# Minibinder mutations against a SnoaL-like protein

The target is a SnoaL-like domain-containing protein from Pseudomonadota.

Target sequence: MKFNDTAPVMTPAGGVPLWLASLAENATLEATVLKRPIEGRADILAVIKHAVSLYEFQHHSYKGTIGDGLYMESYRSQIQGVPIETVVVAHLNEQGETDSVVINHRPLDAALLFSKLMWERVDERFRDCYLTGPEAAAL

Starting binder: MSEDERVVWYIKPVKVGDDVIFNLERTVYDEDGRVVDVRRFMGIVDLEEAREELDKIVRELEENDFEYEVFLDEPLMRAFEESQ

Co-folded model of the target and the binder:
């Protein structure tokens, strides 16, 4: 699949909030690497700060709205030298706040590595949300 | 990186409650001033640590002779002034 590297910029300096910066208080996060949703701005930020620290960089191939209050971004990155690709879809409510986020990773082996690294880093209360290597092998 | 390319770092912290999201963008311009590459680096720190984190980032950029610009939003500017 080809992505449009010239997609419209949705977050100019000082003007348009990043989906992460505009989380609603009761926002939800779902993801490939999560066994269950994470609910609430504070809890989402608590896990996302570890996620963003894993990315060595983000190189976007798409950022923009896709209609009906939906924002999408797609980017390439690396985690511990392993290439990983991410798609984020966020819904913005009428107040311009993000109330729903879905994050998907590929390929599968990079996603499993991501899940393992998150399990190692997140507060204990979130650890059962992530799949470890031994758990994946038991499926 | 070619010798004809200009690299500028943009530091764009944003206050979200008691957290500050640091958005650093490494932008590469060609000879005509067109953007040819952008890479993003992100981190999140507590508001009380944000001033020190910003100073550390700027010091590192200056020590390495990187061209950079800092953009502070109004809520963060006010928070920094109040903490003086």

All structures and effects described here are computed, and none rests on a binding measurement.

## Round 1: F41K

F41, in the binder's third strand, packs against target E56 and F57. With F41K, predicted affinity rises, and the mutation is kept.

K41 hydrogen-bonds to the backbone of target V52, S53 and Y55. The binder shifts, and its R40 loses some contacts with target Q58 and its salt bridge to E73. Lysine probably suits this site because carbonyls exposed at a helix end welcome a positive donor.

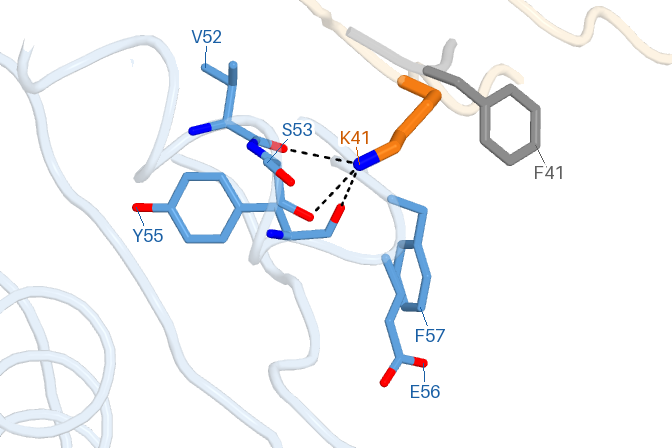
F41K beside target V52, S53 and Y55–F57, with the old side chain gray, the new one orange and target residues blue. Here and below, any dashes link polar atoms that lie close in one sampled model; the text goes by what most predictions agree on, which may be fewer bonds.

## Round 2: D19F

Binder D19, in the second strand, only grazes target L45. D19F is predicted to be advantageous and is carried forward.

F19 packs on target L45 and A46, while binder R40 and I44 gain packing. An aromatic ring likely covers this nonpolar helix surface better than a carboxylate, which is costly to strip of water.

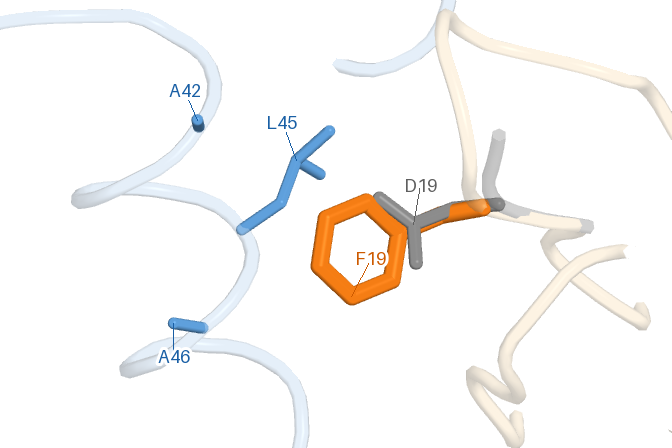
D19F with target A42, L45 and A46.

## Round 3: I21V and R40T

Binder I21 rests on target V16 and L20. Binder R40 pairs backbones with target Q58, contacts P17 and H60, and lies near K63. Computed binding goes up, and both mutations stay.

V21 retains the same partners. T40 keeps the strand pairing and adds a hydrogen bond to the Q58 backbone, while binder E25 now bonds to the backbone of target G15. Removing a positive charge near K63 may help, but neither mutation is tested alone.

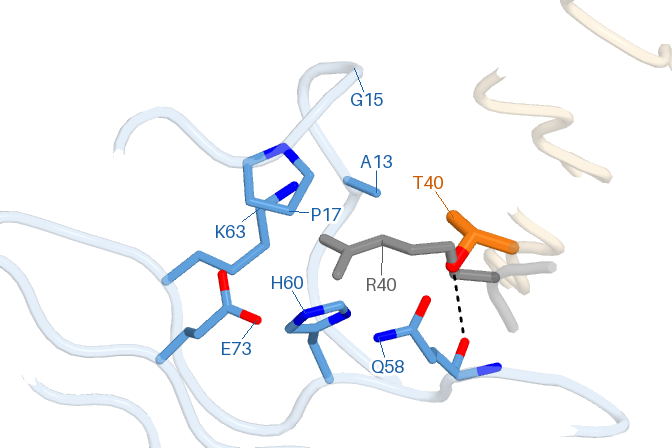
R40T with target P17, Q58, H60 and K63.

## Round 4: V16I, I44L and E60A

Binder V16 packs on target A21, R41 and L45, and binder I44 on I48, K49 and V52; E60 has no stable contact. Predicted affinity falls relative to the best design so far, which is retained.

The binder shifts, placing I16 on target L20 and A21, and L44 on L45 and K49. Binder E25 and K41 lose hydrogen bonds to target G15 and S53, respectively. These sites may be sensitive to shape even among similar hydrophobic residues.

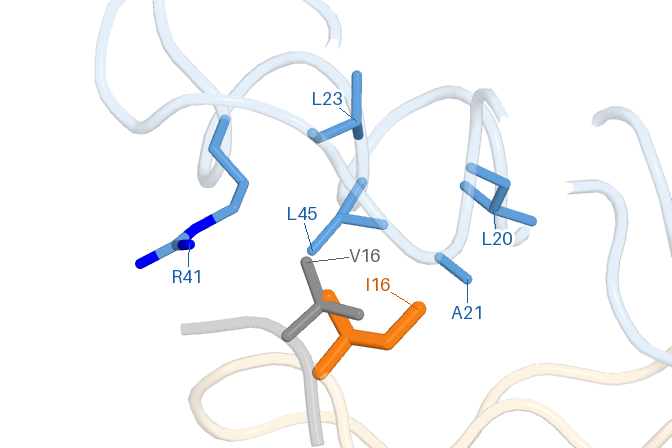
V16I with target L20, A21, R41 and L45.

## Round 5: R26K and D46N

Binder R26 makes no lasting contact, and D46 brushes target K49. The pair is predicted to be tolerated, without a gain, and is not adopted.

Neither new residue holds a contact, consistent with conservative changes outside the core of the interface.

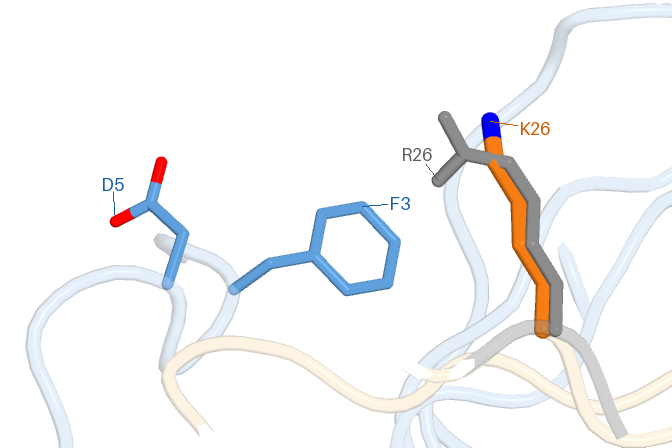
R26K with target F3 and D5.

## Round 6: F19R, V21L and E25M

In the binder's second strand, F19 covers target L45 and A46, V21 meets V16 and L20, and E25 bonds to the G15 backbone. Computed binding goes down sharply, and the variant is dropped.

No reliable pose emerges. Placing a charge on the nonpolar helix and losing the polar group at position 25 are plausible causes.

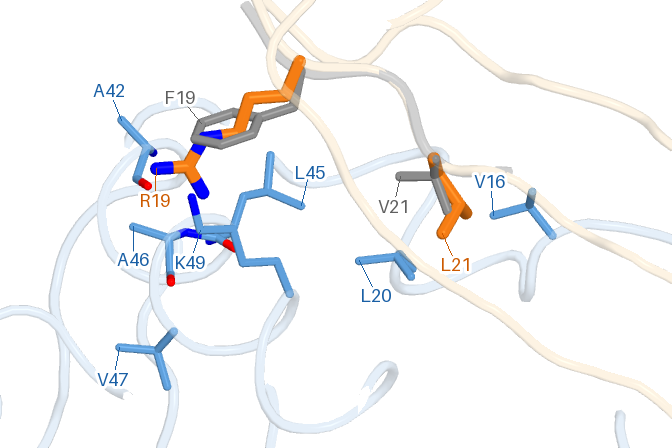
V21L and F19R, overlaid on the earlier pose, with target V16, L20, L45 and A46.

## Round 7: V16L and I44W

Binder V16 sits against target A21, R41 and L45, and I44 against I48, K49 and V52. These mutations are predicted to be severely damaging and are discarded.

L16 keeps only target A21. W44 spreads over L20, L45, K49 and V52, while binder F19, V21 and N23 lose packing. The larger residues may pry their neighbors off the target.

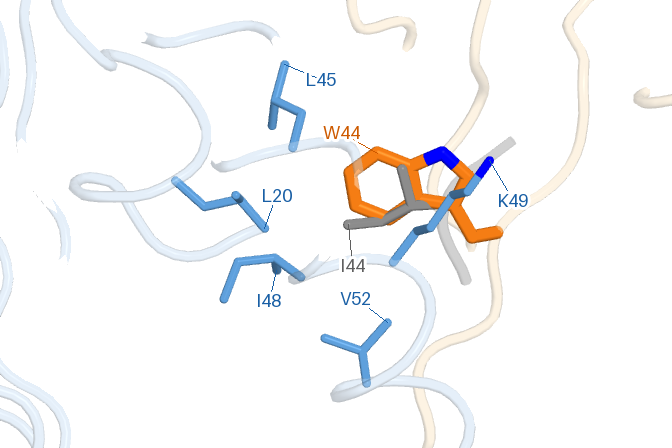
I44W with target L20, L45, I48, K49 and V52.

## Round 8: W9L and E60L

Neither W9, in the binder's first strand, nor E60, in its first helix, steadily touches the target. Predicted affinity falls steeply, so neither mutation is kept.

The complex cannot be placed with confidence. Interface contacts do not explain this, though the binder's own fold might be disturbed.

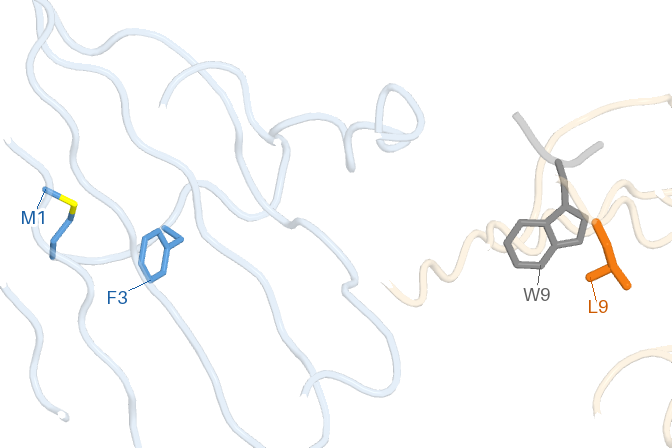
W9L with target M1 and F3.

## Round 9: N23A, V35P and T40Q

Binder N23 packs on target G15 and V16, T40 pairs with Q58, and V35 lies in a loop without stable contacts. Computed binding is essentially unchanged, and the best design so far stands.

A23 still touches target G15, and P35 remains free. Q40 trades its bonds to Q58 for one to the G15 backbone, so gains and losses may cancel.

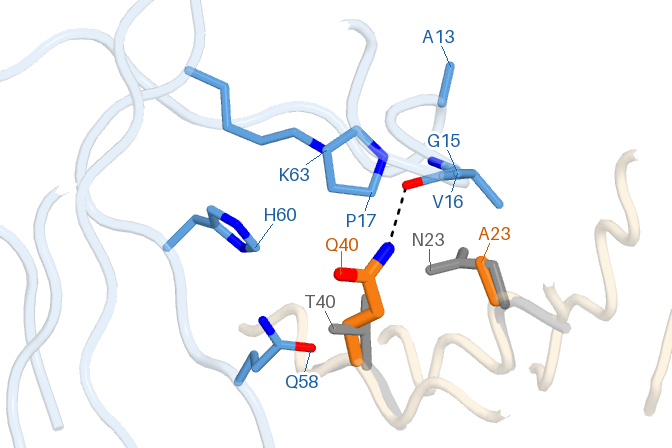
T40Q and N23A with target G15, V16 and Q58.

## Round 10: R39I

Binder R39, in the third strand, lightly touches target F57 and Q58. R39I is predicted to be tolerated but brings no advantage, and is set aside.

I39 packs on target F57 and H59, while binder K41 loses its bond to S53. The added packing apparently contributes little overall.

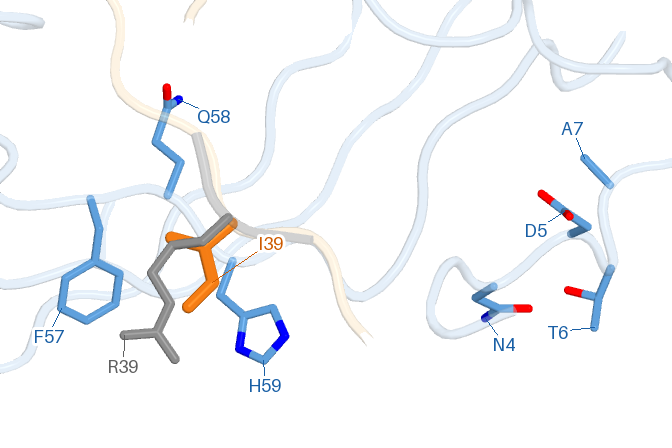
R39I with target F57, Q58 and H59.

## Round 11: N23A, E25D and D55Q

Binder N23 lies on target G15 and V16, E25 bonds to the G15 backbone, and helical D55 has no steady partner. Predicted affinity rises, making this the best design so far.

A23 preserves the packing. D25 keeps the hydrogen bond and also packs on target G14, although binder T40 loses its extra bond to Q58. Shorter side chains may fit this glycine-rich loop more closely, but individual contributions are unresolved.

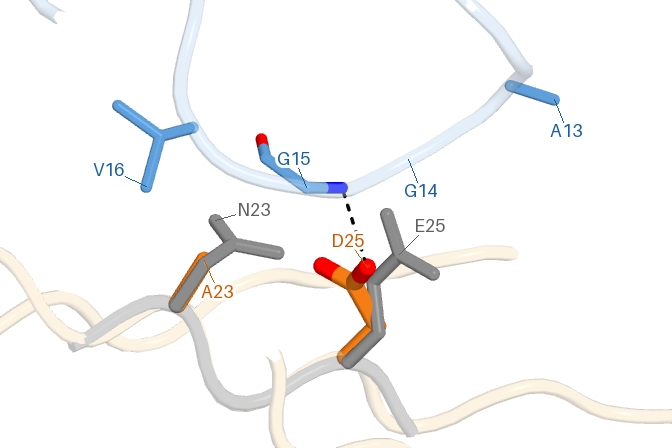
E25D and N23A with target A13–V16.

## Round 12: V16Y, V21T and F22Y

Binder V16 contacts target A21, R41 and L45. Binder V21 contacts target V16 and L20, and F22 skims target V16. The combination is predicted to be highly damaging and is rejected.

The model finds no dependable binding arrangement. Added bulk at position 16 and a hydroxyl at 21 may both suit this nonpolar patch poorly.

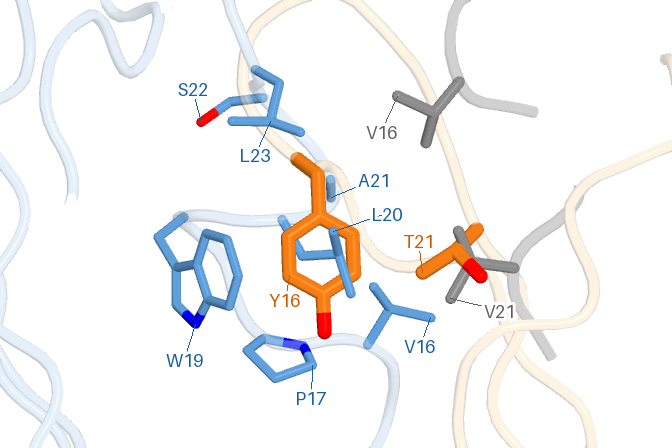
V16Y and V21T, superimposed on the earlier pose, with target V16, L20 and A21.

## Round 13: V14E, R39I and G43T

Binder V14 packs on target V16 and R39 on H59, while G43 grazes V52. Predicted affinity holds about level, and the mutations are not retained.

Despite a shift in pose, E14 and T43 keep the same partners, and I39 again packs on target F57 and H59. These positions appear fairly permissive.

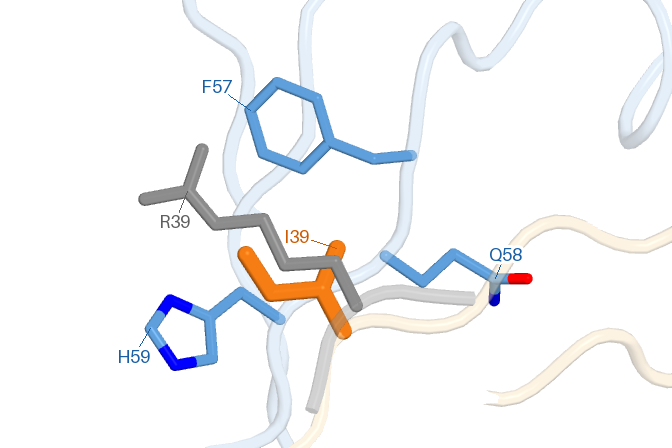
R39I with target F57, Q58 and H59.

## Round 14: K12Y, A23L and M42N

Binder K12 skims the target's A13–V16 loop, A23 rests on G15 and V16, and M42 packs on P17, V52 and Q58. Computed binding goes down by a wide margin, and the variant is abandoned.

The binder moves: Y12 grazes target P12, L23 meets L18, and N42 contacts V52 and bonds to Q58 but leaves P17. Binder V14 and V21 both lose target V16. Crowding at the loop and reduced nonpolar packing at position 42 could each contribute.

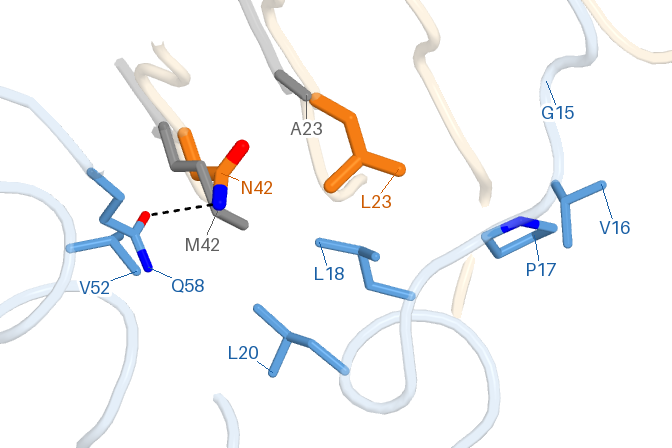
M42N and A23L with target V16, P17, L18, V52 and Q58.

## Round 15: K12H and I44H

Binder K12 has only glancing contact with the target loop, whereas I44 packs on I48, K49 and V52. Predicted affinity falls markedly, and both mutations are dropped.

In a shifted pose, binder H12 bonds to the backbone of target P12, and H44 bonds to K49 and S53. Binder V16 loses target A21 and R41. The new polar contacts seem a poor exchange for hydrophobic packing.

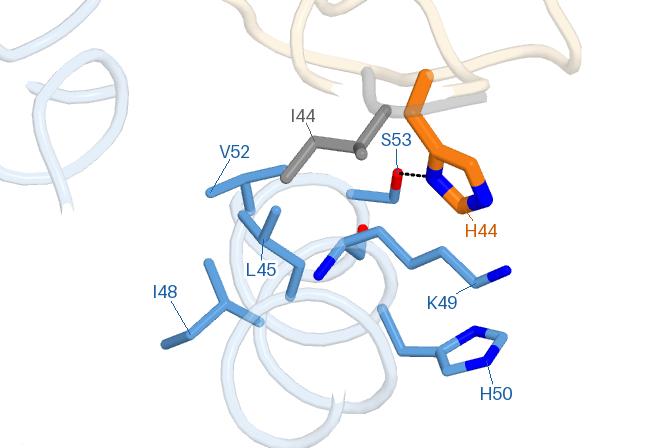
I44H with target I48, K49, H50, V52 and S53.

## Round 16: G17W

G17, in a binder loop, just reaches target R41. G17W is predicted to be damaging and is not kept.

W17 packs on target R41, but binder V16 loses that contact. The ring may displace its neighbor, or the turn may need glycine's flexibility.

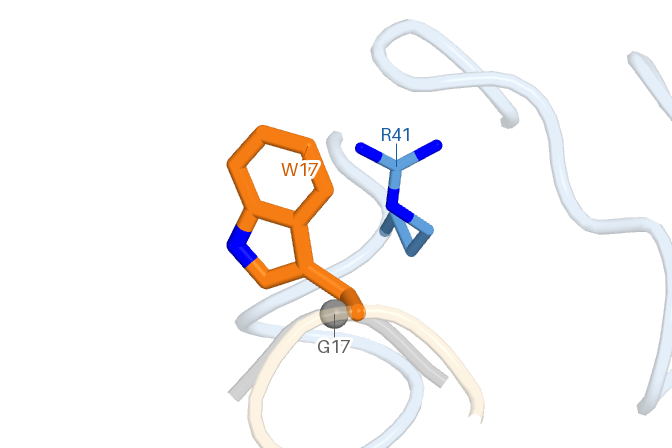
G17W with target R41.

## Round 17: F19Y, V21K and R39H

Binder F19 packs on target L45, V21 on V16 and L20, and R39 on H59. Computed binding goes down drastically, leaving the best design so far in place.

No trustworthy pose is obtained. Lysine against a nonpolar patch is a likely culprit, although it is not tested separately.

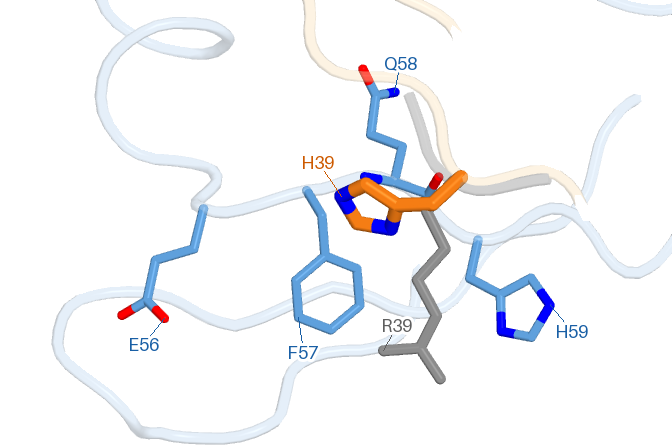
R39H, laid onto the earlier pose, with target E56–H59.

## What the predictions favor

The best design overall comes from round 11 and carries D19F, I21V, N23A, E25D, R40T, F41K and D55Q. Its modelled interface is confident, and its predicted affinity is far above that of the starting binder.

Final binder: MSEDERVVWYIKPVKVGDFVVFALDRTVYDEDGRVVDVRTKMGIVDLEEAREELQKIVRELEENDFEYEVFLDEPLMRAFEESQ

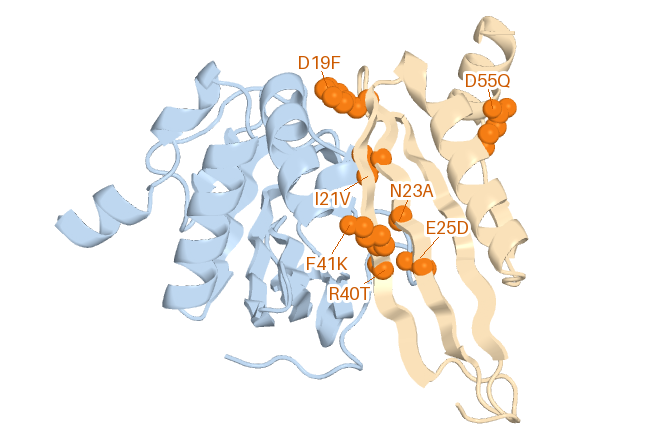
The final complex, with the target pale blue, the binder pale orange and mutated side chains as orange spheres.

The predictions favor closely fitted hydrophobic residues: binder V16 on target A21, R41 and L45, F19 on L45, V21 on V16 and L20, M42 on P17 and V52, and I44 on I48, K49 and V52. Short side chains at binder positions 23 and 25 suit the target's G14–V16 loop, with a polar group at 25 bonding to its backbone.

Along the binder's third strand, they favor lysine at 41 facing the target's V52, S53 and Y55 backbone, with T40 pairing with Q58 and D37 bonding to H59 in the final model. Position 39 accepts arginine or isoleucine.

They disfavor tryptophan at binder position 17 and, on evidence from combined mutations only, larger residues at 16, polar residues at 21 or 42, and replacement of I44.